The target was a nitroreductase family deazaflavin-dependent oxidoreductase from the Terrabacteria group.

Target sequence: MSEQQDFNQTVIEEFRANGGRVGGRLDGVDLVLVTHTGARTGRALTTPLGHVVDGDDLVVVAANRGSATHPSWYHNMVANPDVTVEVGSATYQAKAIVATGDERARLWDRIAALKPFLLDFQDKAGPREIPLVVLRRA

Starting minibinder sequence: MTDMELFIAFLVKALARSNPEFGRRLAEKAKKSSEKRLEKLRMAKILYFFAGDYEGFYKFVDNFIENN

Here is the predicted structure of the unmutated complex.
């Protein structure tokens, strides 16, 4: 297990023990745990990600902090859209759906207004359009 | 404990899981750090965790420990 996987596991444990909060009152991030399938390995991976609520859906943002490349969890979810979502104390099965067209435009406008740092990340990402991934209850 | 102290305690616990010395070094550095430096660490947590980039955050903390 890598040191990053061990740290990831600690975040997961804190999330589960504290109703989705990590870092006490200074959490500052609305986390969701997404269990997805490694595209190369076929193994389950659980990644805590920031999210935004859109109606009955959760949206995760493949910003990768402005990197020129998509994060590996994005590739995994594209390869296998069947995911498990944990938010707050709830757990459910979902489909990961990459937003396109007018829906992506609407989501980006709303999400960037809520999380202005995403505008900086899009600038840093250059020609890579940051994907928005909708997590819809199965 | 203050909200910042609880936040630092969480990070120390998380980082010590695979490297107890790294956790100890963060705890010691945080005691000597200004509120402004600690706020930068908190902001970094927000951005890296939002992205799910825990390897990046680990490296950020390593740099935080090595610098003033």
């Amino acid at each position: 297990m890598s040191e990053q996987q061990d740290f990831n596991q600690t975040v997961i444990e804190e999330f589960r023990a504290n109703g989705g909060r990590v870092g006490g009152r200074l959490d500052g991030v609305d986390l969701v745990l997404v269990t997805h399938t490694g595209a190369r390995t076929g193994r389950a991976l659980t990644t805590p990600l920031g999210h935004v609520v859109d109606g009955d859906d959760l949206v995760v943002v493949a910003a990768n902090r402005g990197s020129a490349t998509h994060p590996s969890w994005y590739h995994n979810m594209v390869a296998n859209p069947d995911v498990t979502v944990e938010v707050g104390s709830a757990t459910y099965q979902a489909k990961a759906i990459v937003a396109t067209g007018d829906e992506r435009a609407r989501l980006w406008d709303r999400i960037a207004a809520l999380k202005p740092f995403l505008l900086d990340f899009q600038d840093k990402a250059g020609p890579r359009e940051i994907p928005l991934v909708v997590l819809r209850r199965a | 404990m203050t909200d910042m102290e609880l936040f630092i305690a969480f990070l120390v616990k998380a980082l010590a899981r695979s490297n107890p010395e790294f956790g100890r070094r963060l705890a010691e550095k945080a005691k000597k750090s200004s509120e402004k430096r600690l706020e930068k660490l908190r902001m970094a947590k927000i951005l890296y965790f939002f992205a799910g980039d825990y390897e990046g955050f680990y490296k950020f903390v390593d740099n935080f420990i090595e610098n003033n």

All structures and binding outcomes described here were predicted by computer, not measured.

## Variant 1: M4V

The binder replacement M4V was predicted to boost binding. In helix 1, M4 had rested against target L26, whereas the shorter valine made no steady contact. Elsewhere, binder L11 reached target F7, binder R42 traded target L26 for a salt bridge with D27, and binder K45 traded a hydrogen bond to the target V22 backbone for contact with L26. The benefit may have come from these rearrangements. This variant became the incumbent, the best design so far and the base for further replacements.

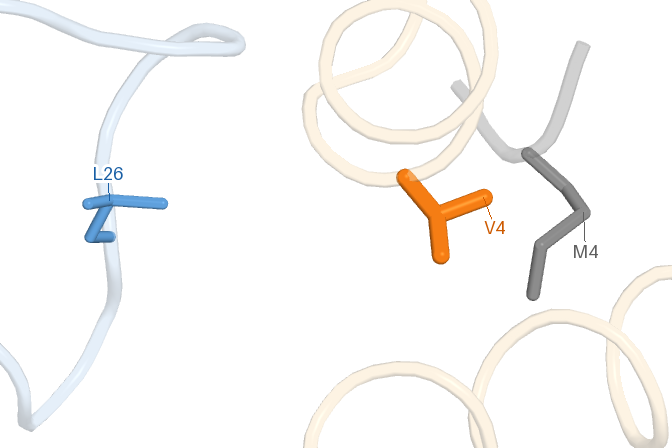
M4V beside target L26, with the old side chain in gray, the new one in orange and the target in blue. Only one of the repeated predictions is pictured each time, with dashes for its possible hydrogen bonds; the discussion ignores those that don't recur across predictions.

## Variant 2: D3Y and F49V

Together, D3Y and F49V had a strongly negative predicted effect. Binder D3 had formed a salt bridge with target R25, while F49, in helix 3, had nestled against target V11, L31 and P48. The variant could not be placed reliably on the target. Losing either the charge or the hydrophobic bulk could have been responsible, and neither replacement was kept.

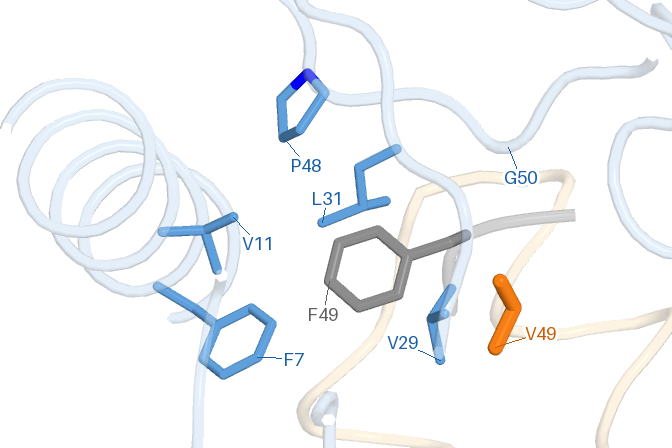
F49V among target F7, V11, V29, L31, P48 and G50.

## Variant 3: L6M and R42E

Pairing L6M with R42E was predicted to diminish binding greatly. Binder L6 had lain over target G23 and G24, and binder R42 had paired with target D27. No dependable complex emerged, but a glutamate facing that aspartate would plausibly be repelled. A cost from L6M could not be excluded, and the incumbent stood.

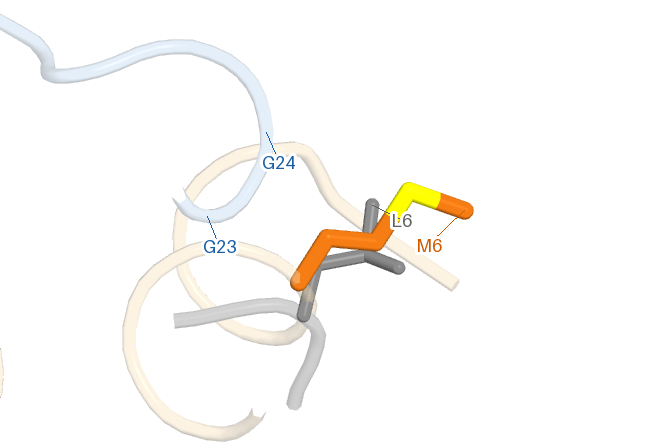
L6M near target G23 and G24, with the variant laid onto the earlier design's pose.

## Variant 4: D3Y

For D3Y alone, the predicted effect was strongly negative, and it was discarded. Tyrosine removed the charge that had paired with target R25, and the binding arrangement became uncertain. This suggested that the position needed an acidic or less bulky side chain. Because D3Y was enough to cause a loss like that of variant 2, the effect of F49V remained unknown.

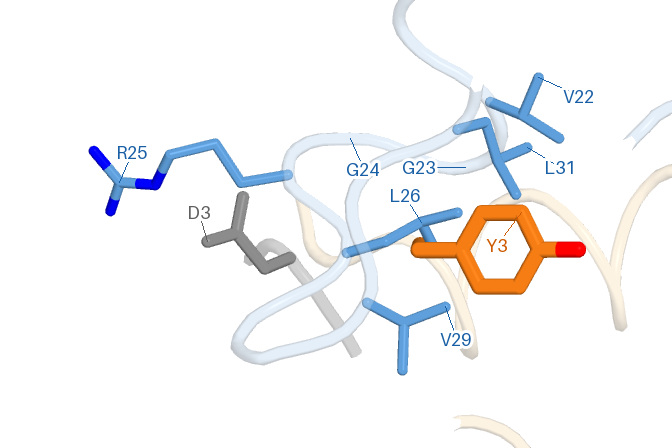
D3Y overlaid on the earlier design's pose, near target residues including G24, R25 and L26.

## Variant 5: F7V and S18Y

The binder replacements F7V and S18Y were predicted to diminish binding sharply. Binder F7 had covered target G23 and L26, but valine only grazed D27. Binder S18 had touched target E3 and D6, and tyrosine retained only D6. New contacts from binder E55 and Y58 to target Q4 and E3 apparently did not compensate. Either uncovering the target loop or adding bulk at position 18 could explain the loss, and both replacements were dropped.

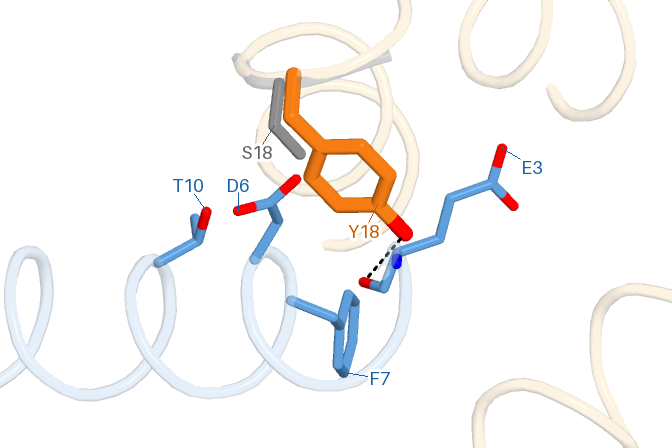
S18Y with target E3, D6, F7 and T10, the old binder laid onto the new pose.

## Variant 6: L6Y

L6Y left predicted binding essentially unchanged, so the incumbent stayed. Tyrosine preserved the contacts with target G23 and G24 and added a hydrogen bond to target E14, while binder R42 lost its salt bridge with target D27. These changes may have offset one another. Such tolerance at position 6 also made R42E the likelier cause of the loss in variant 3.

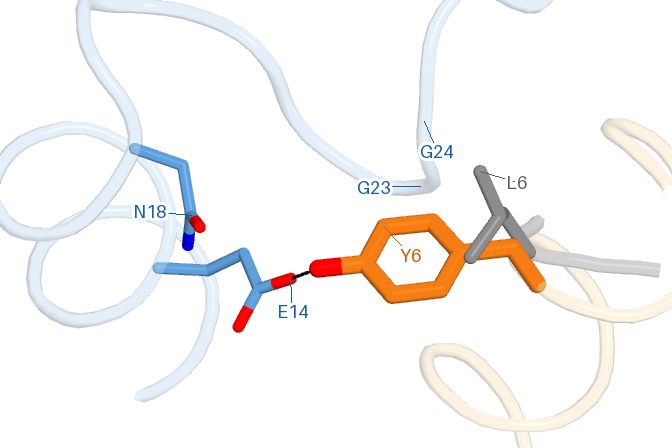
L6Y beside target E14, N18, G23 and G24.

## Variant 7: F49L and A51K

The predicted effect of F49L with A51K was severely negative. Binder F49 had contacted target V11, L31 and P48. Binder A51 had sat against target F121, its backbone hydrogen-bonded to those of target N64 and R65. With no trustworthy structure for the variant, the cause could only be inferred: leucine may have underfilled a hydrophobic patch, or lysine may have crowded the closely paired backbones. Neither was retained.

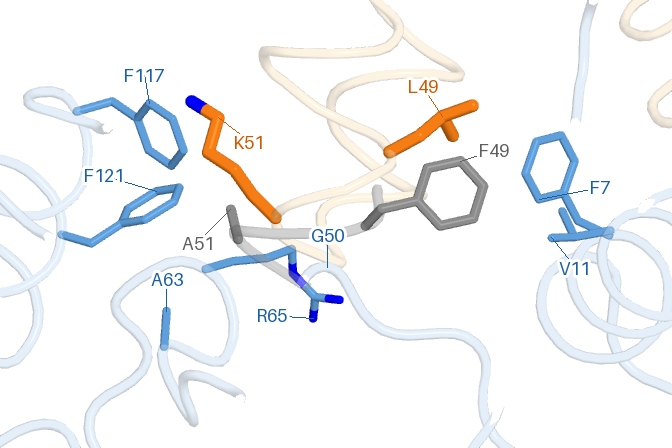
F49L and A51K with target F7, V11, G50, A63, R65, F117 and F121.

## Variant 8: Y48F and D53W

Combining Y48F and D53W was predicted to diminish binding markedly, and the incumbent remained. Binder Y48 had hydrogen-bonded to target N8 and the Q4 backbone, and binder D53, in a loop, had leaned on target R65. The new contacts could not be established. Phenylalanine lacks the hydroxyl for those bonds, and tryptophan put bulk in place of a negative charge near an arginine, so either could have hurt.

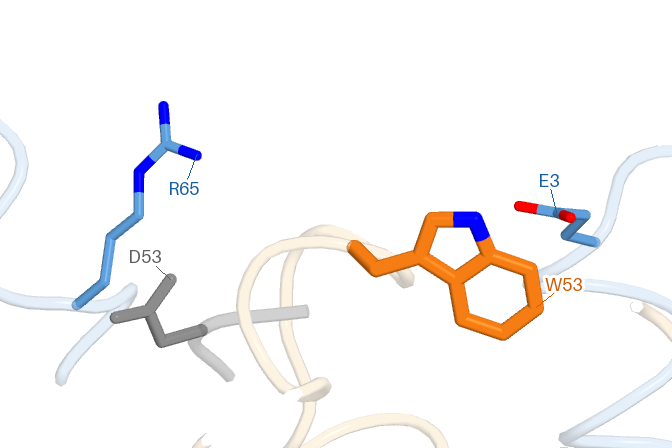
D53W with target E3 and R65, the variant superimposed on the earlier design's pose.

## Variant 9: A14M and F50L

A14M and F50L together had a large negative predicted effect and were set aside. Binder A14 had fitted against target F7 and T10, while binder F50 had occupied a site lined by target G50, H51, V61, K115 and F117. No convincing bound arrangement was found. Methionine may have been too long for the first site, or leucine a poor substitute for an aromatic ring in the second.

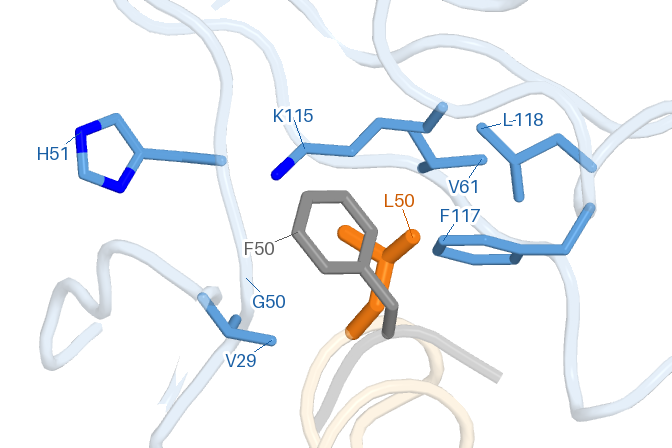
F50L among target V29, G50, H51, V61, K115, F117 and L118.

## Variant 10: R17L and F49W

With R17L and F49W, the predicted effect was about neutral. Leucine at binder position 17 kept contact with target D6 but lost Q9, the hydrogen bond to T10 and the salt bridge with E13. Binder W49 preserved the backbone bond to target G50 and contact with L31, exchanging V11 and P48 for V22, L26 and V29. Both replacements may have been harmless, or a gain may have hidden a loss. The incumbent was unchanged.

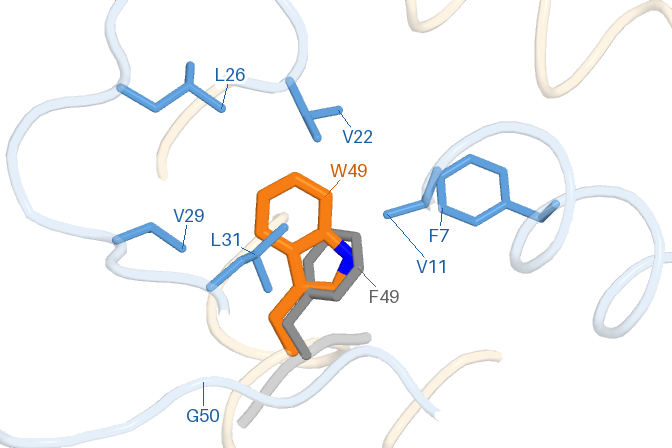
F49W among target F7, V11, V22, L26, V29, L31 and G50.

## Variant 11: A14Y and D53V

A14Y plus D53V was predicted to diminish binding greatly, and neither was carried forward. Binder A14 had touched target F7 and T10, and binder D53 target R65, but the variant had no reliable placement. Enlarging A14 and removing the D53 charge had each now accompanied two large losses. That cast suspicion on both, although neither had been tested alone.

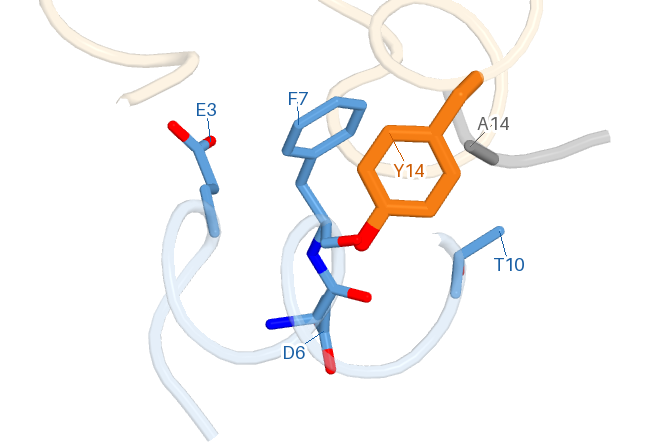
A14Y beside target E3, D6, F7 and T10.

## Variant 12: V4M and F50W

The predicted effect of V4M with F50W was positive. Tryptophan kept the contacts with target G50, H51, V61, K115 and F117 and extended to L118, while the restored methionine only brushed target L26. Binder Y48 and Y54 also gained contacts with target Q4 and E3, respectively, although binder R42 lost its salt bridge. Fuller packing by the larger ring was a plausible explanation, but the two replacements were not separated. This variant became the incumbent.

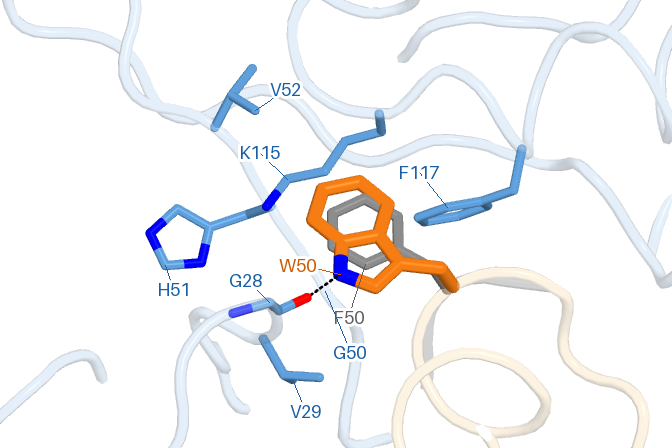
F50W with target G28, V29, G50, H51, V52, K115 and F117.

## Variant 13: W50K and A51K

Introducing W50K and A51K was predicted to diminish binding severely. Binder W50 had filled the site beside target K115 and F117, and binder A51 had lain against target R65 and F121. No credible complex was obtained. The lysines probably sacrificed ring packing while bringing positive charge near target K115 and R65, and the incumbent held.

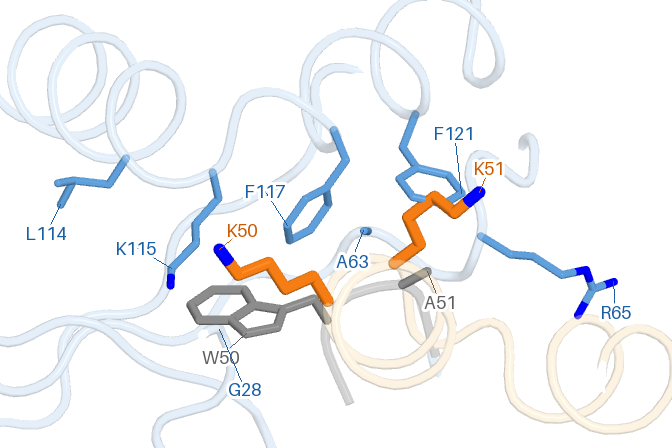
W50K and A51K laid onto the earlier design's pose, near target residues including R65, K115, F117 and F121.

## Variant 14: F7L and I46L

For the binder replacements F7L and I46L, the predicted effect was negative, and both were dropped. Leucine at position 7 lost target L26 and scarcely reached G23, while position 46 shifted from target F117 to G28 and V29. Binder L47 gained target F121, but binder Y48 lost a hydrogen bond to target Q4. As in variant 5, a smaller residue at position 7 may have covered the loop poorly, though the shifts along helix 3 could also have mattered.

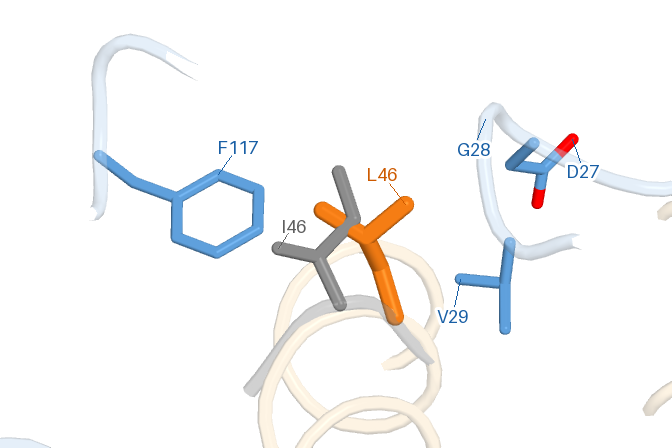
I46L near target D27, G28, V29 and F117.

## Variant 15: D3E and K13R

D3E and K13R made little difference to predicted binding, leaving the incumbent in place. The new glutamate hydrogen-bonded to the backbone of target R25, and the arginine maintained the salt bridge with target E14 while losing contact with T10. Both replacements conserved charge, which probably explained why they were tolerated.

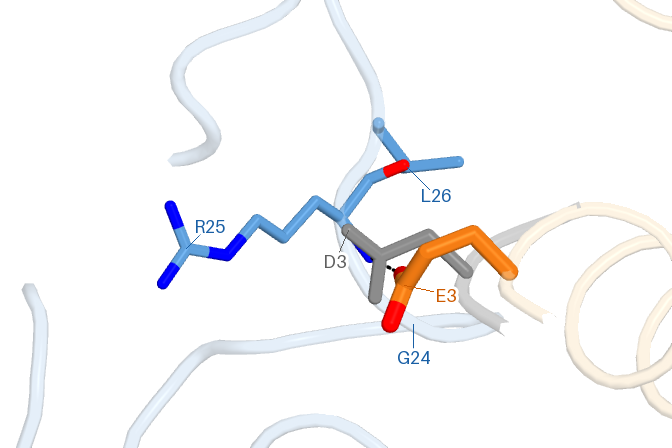
D3E beside target G24, R25 and L26.

## Variant 16: R42K and F57D

R42K combined with F57D had a strongly negative predicted effect, and neither was adopted. Binder R42 had rested on target L26, and binder F57, in helix 4, on target F7. The variant's position on the target was unresolved. Putting a carboxylate against an aromatic ring seemed more costly than exchanging two basic residues, although neither change was isolated.

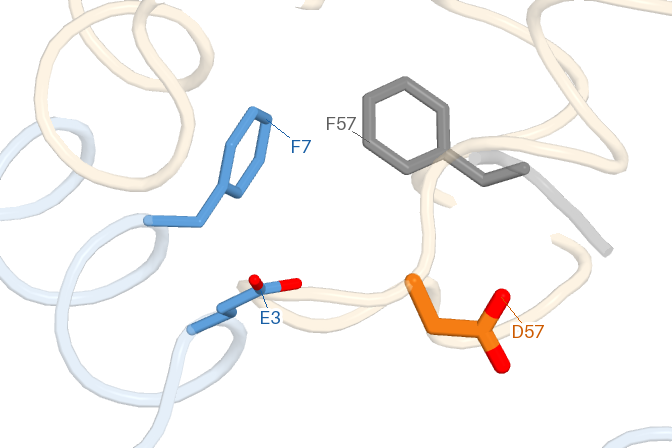
F57D near target E3 and F7, with the variant placed on the earlier design's pose.

## Variant 17: L15F and W50Y

Together, L15F and W50Y were predicted to boost binding, and both were kept. Binder F15 contacted target F7 as leucine had, now offering an aromatic partner. Binder Y50 gave up target V61 and L118, retained G50, H51, K115 and F117, and added V29 and a hydrogen bond to the H51 backbone. Binder D3 also gained a hydrogen bond to the target R25 backbone. Aromatic packing, the new polar contacts or both may have supplied the gain.

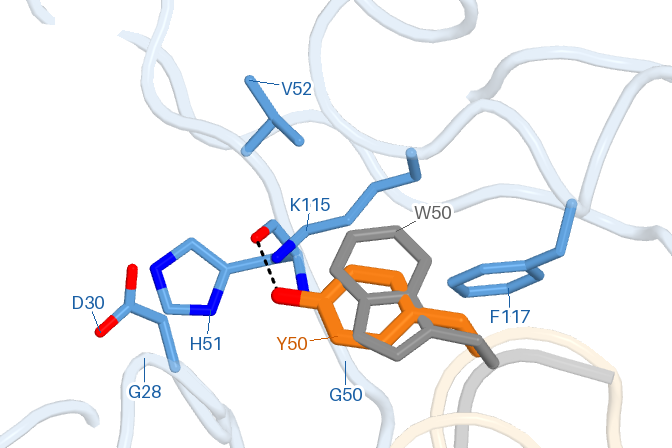
W50Y with target G28, D30, G50, H51, V52, K115 and F117.

## The final design and the target's preferences

Variant 17 was the best overall, with predicted binding far better than that of the starting design. Because position 4 had returned to methionine, its only net replacements were L15F and F50Y.

Final sequence: MTDMELFIAFLVKAFARSNPEFGRRLAEKAKKSSEKRLEKLRMAKILYFYAGDYEGFYKFVDNFIENN

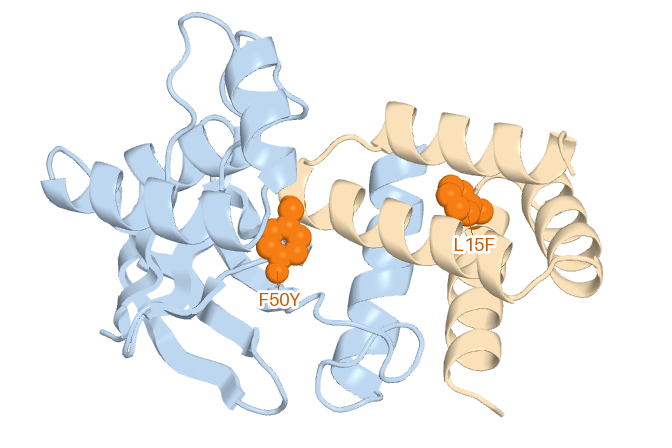
The final complex, with the target in pale blue, the binder in pale orange and the side chains that differ from the start as orange spheres.

The predictions favored aromatic side chains on binder helix 3. Position 50 suited a ring beside target H51, K115 and F117, and the best design used a tyrosine that also made a hydrogen bond. Position 49 accommodated phenylalanine or tryptophan against the hydrophobic patch around target L31. On either side, binder Y48 bonded to target Q4 and N8, and the small A51 lay close to the backbone of target N64 and R65.

They also favored enclosing target F7 with nonpolar residues, including binder F10, L11, A14, F15 and F57, and keeping the binder's own F7 against target G23. Around these contacts, complementary charges were retained: an acidic residue at binder position 3 near target R25, a basic one at position 13 facing target E14, and binder D53 beside target R65. Binder positions 6 and 17 appeared more forgiving.

The clearest replacement to avoid was D3Y. Evidence from paired replacements also argued, less directly, against enlarging binder A14, putting smaller aliphatic residues at positions 7, 49 or 50, removing the Y48 hydroxyl or the D53 charge, and placing lysine at 50 or 51 or an acidic residue at 42 or 57.